Q: The target is a phosphoribosyltransferase domain-containing protein from unclassified Candidatus Bathyarchaeota: MKIVEWDEYTTLLDKLNESIQLRSFDGIVAIGRGGCIIGAFLASKLGLPTFYPVFVRHVGRGNNVRIVAHDTISSFMNTLAQTEFLQGNFLVVDDWLCEGRAMEFILDRMPKGASVTTMVMFNRKGSEFKPDYVGEYLEEEEREIMFPYDALG

The starting nanobody, numbered sequentially along its chain, is: QVQLVESGGGLVQAGGSLRLSCAASGSDNPIKPNGWYRQAPGKQREVVATSYIVKPPQYADSVKGRFTISRDNDKNTVDLQMNNLKPEDTADYYCRARELISVIEEEIYWGQGTQVTVSS

Here is the predicted structure of the unmutated complex.
């Protein structure tokens, strides 16, 4: 299990921000609690008025794995389903990408006119999905990270 | 009931080509076959190629430049063109698809597999 302290976390936040300073985005889609922290930071740095939190979980094992968004927090997903012509350049952010199922869930629900850039703070080597921006790679065997906000509680 | 049927596998000489095809059926919900995976004997399943609507396809480093994924959303199919095949490409090849159950829910399905054998 990798343990991340606030100093390392802050350094990686700055690295992620620097990697996109020459880009512009119309919005940020933030996956989970960790994506929301990163997303709020980047929205402030990019001068964006809002970001879109989404929460997704995996259900089941073996042959049938379901991906389910939390209905009380899935307002962006409902917006996407109602607006086939949502246009813009979106940054999709998560804190930890093991295989990338949540990213793929979002990508397949984006309208055809949207352009999507993907970013994670940590990415497992050997992940099925490959994000566009990565703060730090972890070894293929690494399956768990404790972030500084997880230690608080 | 969602069913994924792979075809196009077989025995081929090194340097040869094969085209795999995967067709999805059996649901009133949209089905999006969009990935090819492989598993060699005694090894873990690995991603070979994945197709996305809003991004370019992604490939395993070992197949870049040799394999090409393509999909037909109208026919619910995904194909894998495999050129310049090597003995290391020998494996069972599996199609993956997603069934869009609702705006907030999807389910992942795997095909039964098609065997590719590349002889030296």
């Amino acid at each position: 299990m990798k343990i991340v302290e606030w100093d390392e976390y802050t350094t990686l936040l700055d690295k992620l921000n620097e990697s996109i300073q020459l880009r512009s985005f119309d919005g940020i889609v933030a996956i989970g609690r960790g994506g929301c922290i990163i997303g709020a930071f980047l929205a402030s740095k990019l001068g964006l008025p809002t970001f879109y939190p989404v929460f997704v979980r995996h259900v089941g094992r073996g042959n049938n794995v379901r991906i389910v968004a939390h209905d009380t927090i899935s307002s962006f997903m409902n917006t996407l389903a109602q607006t086939e012509f949502l246009q813009g350049n979106f940054l999709v952010v998560d804190d930890w990408l093991c295989e990338g199922r949540a990213m793929e869930f979002i990508l397949d629900r984006m309208p055809k006119g949207a352009s999507v850039t993907t970013m994670v703070m940590f990415n497992r080597k050997g992940s099925e999905f490959k994000p566009d921006y990565v703060g730090e790679y972890l070894e293929e065997e690494e399956r768990e990270i404790m972030f500084p906000y997880d230690a608080l509680g | 009931q969602v069913q994924l049927v792979e075809s196009g596998g077989g025995l081929v000489q090194a340097g040869g080509s094969l085209r795999l095809s995967c067709a999805a059926s059996g649901s009133d919900n949209p089905i999006k076959p969009n990935g090819w995976y492989r598993q060699a004997p005694g090894k873990q399943r690995e991603v070979v190629a994945t197709s996305y609507i809003v991004k370019p396809p992604q490939y395993a480093d070992s197949v870049k430049g040799r394999f090409t994924i393509s999909r037909d959303n109208d026919k619910n199919t995904v194909d894998l063109q495999m050129n310049n095949l090597k003995p290391e490409d020998t494996a069972d090849y599996y199609c993956r698809a997603r069934e869009l159950i609702s705006v907030i829910e999807e389910e992942i399905y795997w095909g039964q597999g098609t065997q590719v054998t590349v002889s030296s």

A: Every structure and binding outcome here is a computed prediction, not a measurement.

Q: The first design changes valine 103 to isoleucine and glutamate 106 to proline in the nanobody's CDR3. Val103 touches target Met77 and Ala81, while Glu106 pairs backbones with target Ile67 and forms a salt bridge with Arg109. What happens?

A: It is predicted to bind far worse than the starting reference, and has no reliable pose. Proline lacks a backbone NH and may disrupt the pairing, though either mutation could be responsible.

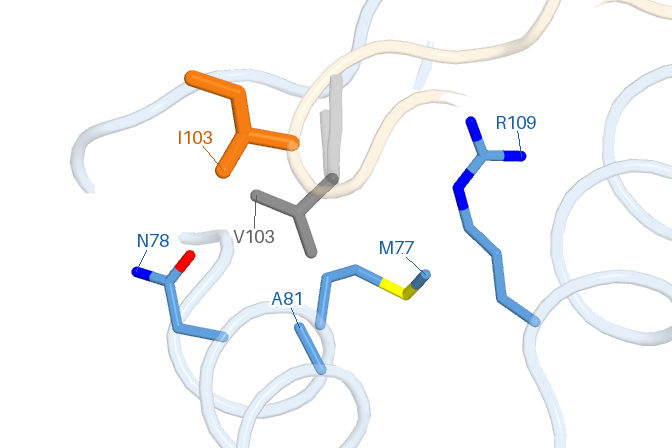
Valine 103 to isoleucine, overlaid on the earlier pose near target Met77 and Ala81, with the old side chain gray, the new orange and target residues blue. The close-ups each come from a single predicted structure, whose polar contacts are dashed; some don't hold up in repeat predictions, and the text doesn't count them.

Q: What about arginine 96 to lysine with arginine 98 to glycine? These CDR3 arginines form salt bridges, Arg96 with target Glu104 and Glu128, and Arg98 with Asp108.

A: Predicted affinity decreases sharply, and the model cannot place the nanobody with confidence. This acidic patch may need the arginines' reach and multiple hydrogen-bond donors.

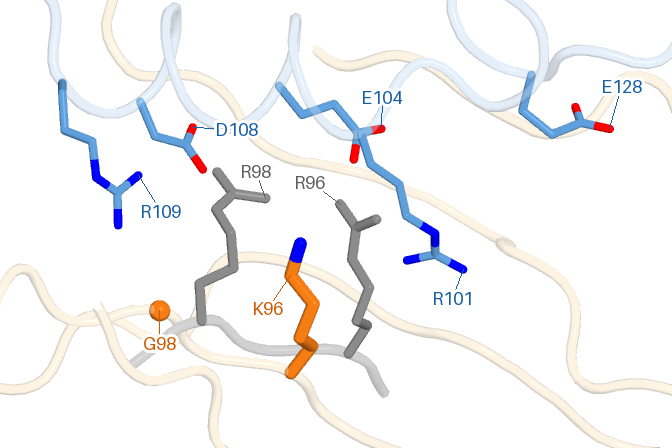
Arginine 96 to lysine and arginine 98 to glycine, near target Glu104, Asp108 and Glu128.

Q: In CDR1, Asn34 only grazes target Asp108. How does asparagine 34 to tyrosine fare?

A: It ranks about level with the reference. The ring finds no lasting contact, and binder Arg96 loses its bridge to target Glu104.

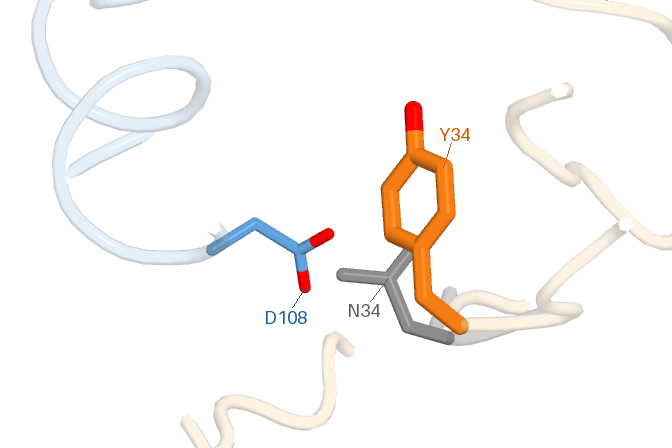
Asparagine 34 to tyrosine, beside target Asp108.

Q: Next are valine 103 to glutamate and isoleucine 104 to leucine. Val103 rests against target Met77 and Ala81, and Ile104 touches Ala69 and pairs with its backbone.

A: This is a better predicted binder and becomes the reference. Glu103 still touches target Met77, while Leu104 keeps the backbone bond and reaches Asp71. Leucine's different branching may fit better, but neither mutation can take sole credit.

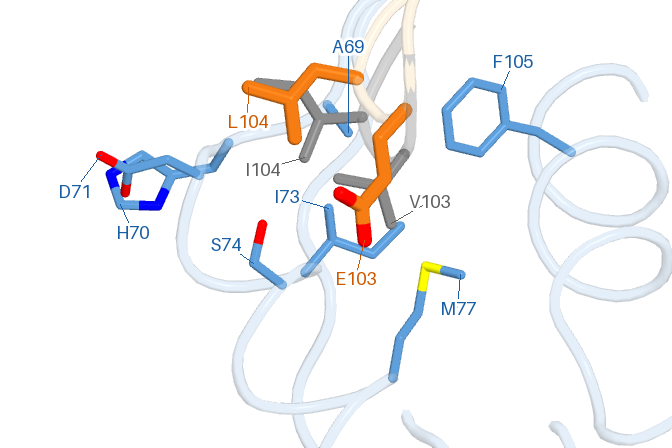
Valine 103 to glutamate and isoleucine 104 to leucine, near target Ala69, Asp71 and Met77.

Q: And leucine 104 to arginine with glutamate 106 to serine? Leu104 meets target Ala69 and Asp71, and Glu106 lies against Phe105 and bridges to Arg109.

A: The design is much less likely to bind, by the model, and its pose is uncertain. Trading a hydrophobic side chain for a charge while removing a salt bridge may loosen CDR3.

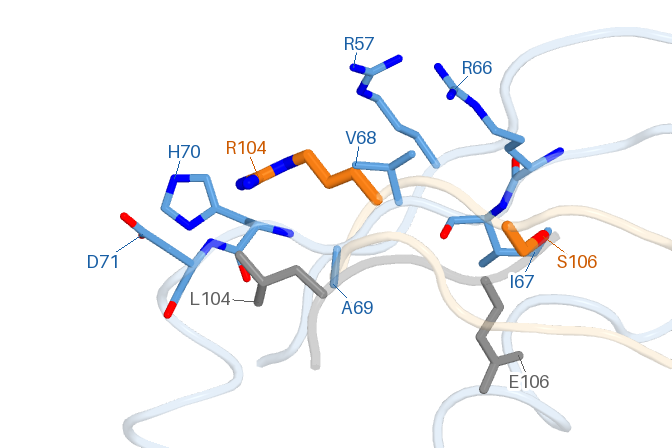
Leucine 104 to arginine and glutamate 106 to serine, overlaid on the earlier pose near target Ile67, Ala69 and Asp71.

Q: Take valine 54 to lysine with glutamate 105 to tyrosine. Val54, in CDR2, nestles among target Leu107, Met110, Lys112 and Val116. Glu105 forms a salt bridge with target Arg66.

A: It ranks far lower, with no dependable placement. Lysine probably suits that largely hydrophobic pocket poorly, and tyrosine cannot replace the salt bridge.

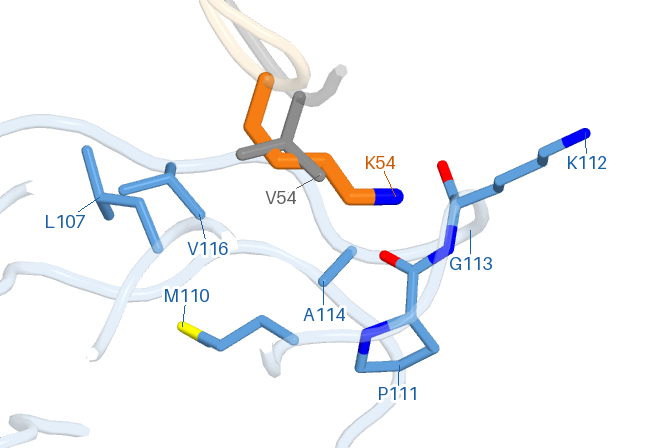
Valine 54 to lysine, among target Leu107, Met110, Lys112 and Val116.

Q: What does lysine 55 to isoleucine do? This CDR2 lysine touches target Leu107, hydrogen-bonds to the Val116 backbone and bridges to Asp132.

A: Predicted affinity increases, making this the reference. Ile55 gives up both polar bonds but sits against target Leu107, Val116 and Phe129. Covering that hydrophobic patch seems to be worth more than the charge pair.

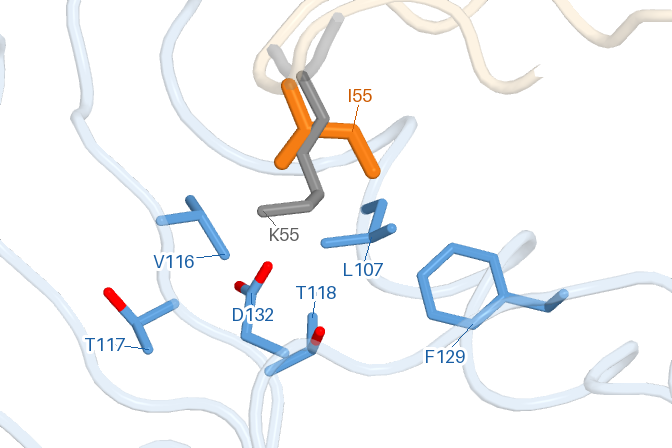
Lysine 55 to isoleucine, near target Leu107, Val116, Phe129 and Asp132.

Q: Consider glutamate 106 to threonine with glutamate 107 to alanine. Glu106 bridges to target Arg109 but lies near the like-charged Asp108, and Glu107 touches Asn64 and Arg66.

A: Predicted binding is essentially unchanged, so the reference stays. Thr106 keeps the backbone pairing with target Ile67 and the Phe105 contact, and hydrogen-bonds to Arg109, which may substitute for the bridge. Ala107 makes only faint contact.

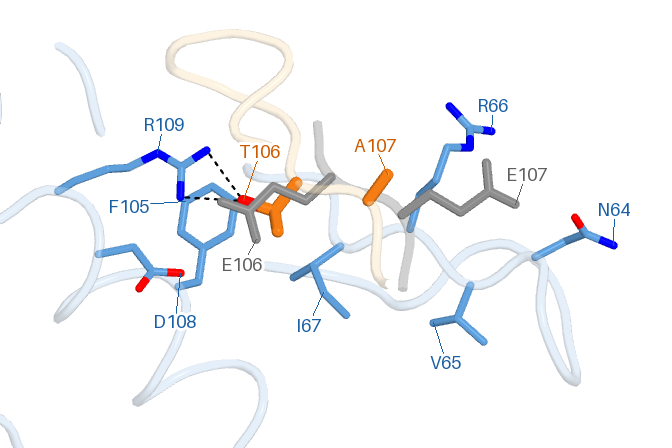
Glutamate 106 to threonine and glutamate 107 to alanine, near target Arg66, Phe105 and Arg109.

Q: How about valine 54 to tyrosine with glutamine 58 to isoleucine, both in CDR2? Val54 occupies the pocket by target Leu107, while Gln58 touches Phe129 and hydrogen-bonds to the Lys130 backbone.

A: This is a far poorer predicted binder. Tyr54 touches only target Pro111 and Lys112, suggesting that the ring is too large for the pocket. Ile58 keeps the Phe129 contact but loses the hydrogen bond.

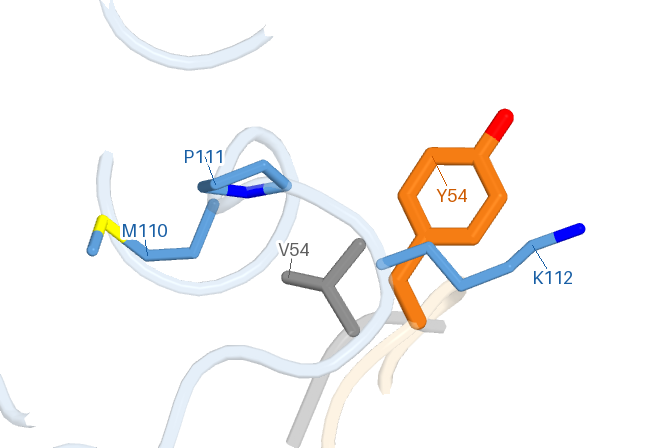
Valine 54 to tyrosine, with the old binder overlaid on the new pose, near target Met110, Pro111 and Lys112.

Q: Then comes leucine 104 to proline with glutamate 107 to tyrosine. Leu104 now touches target Asp71 and Ile73, and Glu107 touches Asn64 and Arg66.

A: It is predicted to bind much worse. Pro104 retains a backbone bond to target Ala69 but contacts Val68 instead of Asp71 and Ile73, while Tyr107 just brushes Arg66. Losing leucine's reach is one plausible cause.

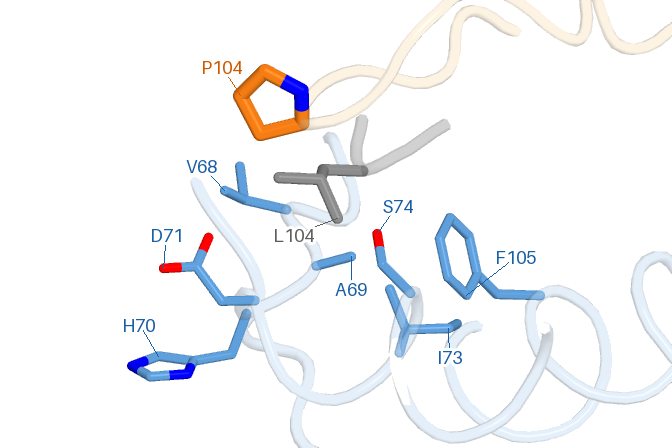
Leucine 104 to proline, near target Val68, Ala69, Asp71 and Ile73.

Q: What of valine 54 to phenylalanine with isoleucine 101 to glutamate? Val54 sits between target Leu107, Met110 and Val116, whereas Ile101, in CDR3, hardly meets Arg66.

A: The design ranks far lower and yields no trustworthy pose. Lysine, tyrosine and phenylalanine at 54 all point to a size limit, although each comes with a second mutation.

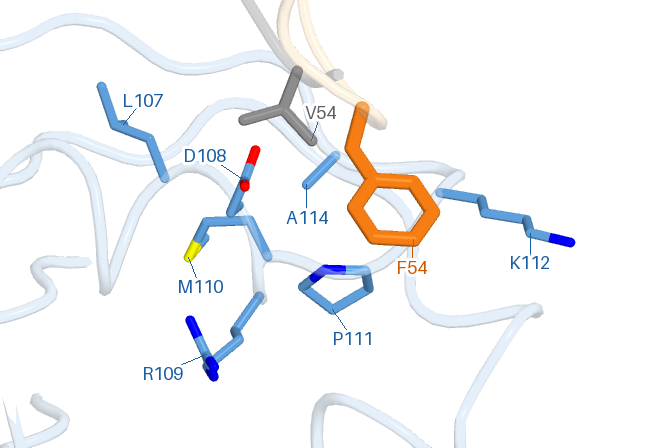
Valine 54 to phenylalanine, near target Leu107, Met110 and Lys112.

Q: And lysine 32 to tyrosine with leucine 104 to glycine? Lys32, in CDR1, bridges to target Asp108, and Leu104 rests on Asp71 and Ile73.

A: Predicted affinity decreases. Tyr32 makes no stable contact, and Gly104 keeps only its backbone bond to target Ala69. Either the lost bridge or the lost side-chain packing could explain it.

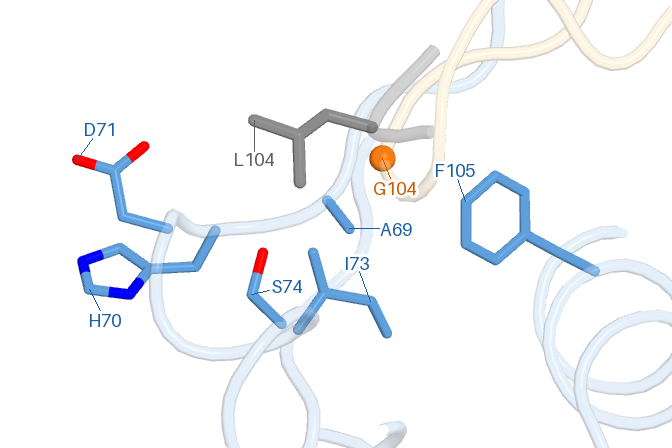
Leucine 104 to glycine, near target Ala69, Asp71 and Ile73.

Q: What does glutamate 106 to threonine do alone? The glutamate touches target Phe105 and bridges to Arg109.

A: It ranks about the same and is not carried forward. Threonine again keeps the Phe105 contact and hydrogen-bonds to target Arg109, so the charge appears dispensable. The similar result with Ala107 suggests that the Glu107 side chain contributes little.

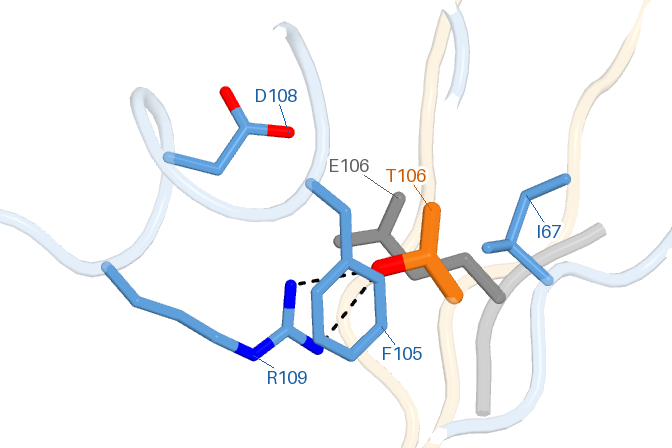
Glutamate 106 to threonine, near target Ile67, Phe105 and Arg109.

Q: Now take asparagine 34 to aspartate with isoleucine 53 to threonine. Asn34 has no lasting target contact, and Ile53, in CDR2, leans on target Lys112.

A: The pair is more likely to bind, by the model, and becomes the reference. Asp34 stays out of contact and Thr53 still touches target Lys112, so their own contacts do not explain the gain. Elsewhere, binder Ile108 and Trp110 settle against target Val65.

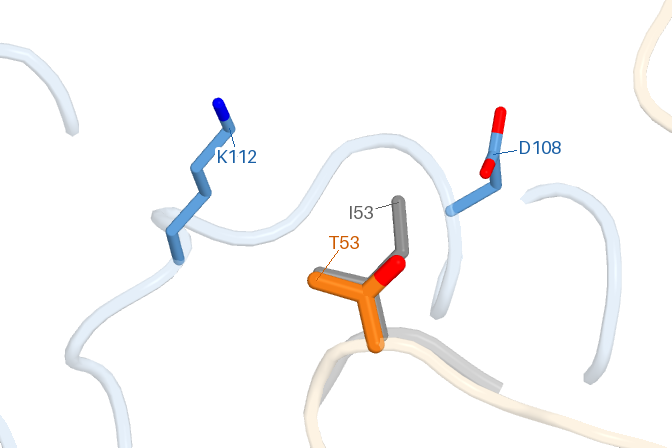
Isoleucine 53 to threonine, near target Asp108 and Lys112.

Q: How does tyrosine 109 to isoleucine fare? This CDR3 tyrosine lies against target Asn64.

A: Predicted affinity holds about steady, and the reference stands. Ile109 only skims target Asn64 and the Val65 packing is lost, but a new hydrogen bond from binder Trp110 to the target's Asn63 backbone may compensate.

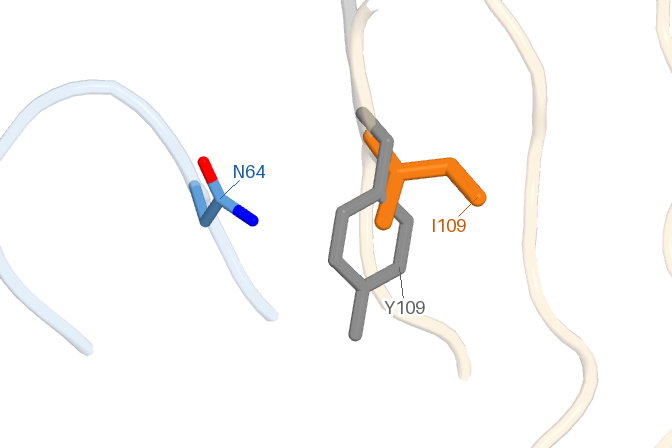
Tyrosine 109 to isoleucine, beside target Asn64.

Q: Which design is best overall?

A: The one carrying Asp34, Thr53, Ile55, Glu103 and Leu104, which ranks far higher than the start and has a confidently modelled interface. Its sequence is: QVQLVESGGGLVQAGGSLRLSCAASGSDNPIKPDGWYRQAPGKQREVVATSYTVIPPQYADSVKGRFTISRDNDKNTVDLQMNNLKPEDTADYYCRARELISELEEEIYWGQGTQVTVSS

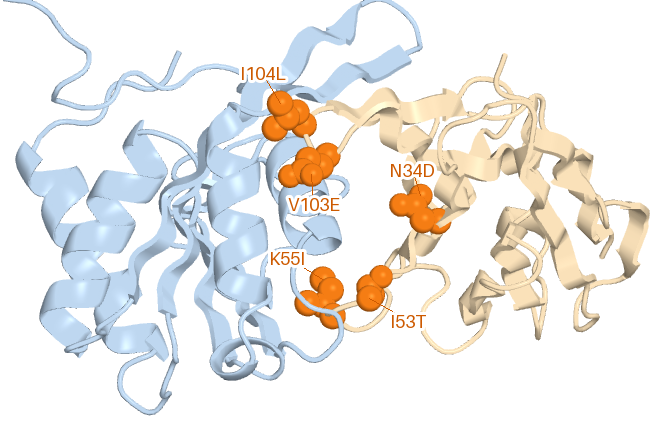
The final complex, with the target pale blue, the binder pale orange and side chains that differ from the start as orange spheres.

Q: What does this target want from a binder?

A: The predictions favor a CDR3 whose backbone at 104, 106 and 108 pairs with the target strand at Ala69, Ile67 and Val65. Leucine suits 104, Glu105 meets target Arg66, and glutamate or threonine at 106 engages target Arg109. In CDR2 they favor compact hydrophobic residues, Val54 and Ile55, against target Leu107, Met110, Val116 and Phe129, with Gln58 bonding to the target's Lys130 backbone. They also favor keeping Lys32, Arg96 and Arg98 opposite target Glu104 and Asp108. Positions 34 and 109 look more tolerant.

The changes to avoid, all inferred from paired mutations, are large side chains at 54, proline at 104 or 106, glycine or arginine at 104, and removal of the positive charges facing the acidic patch.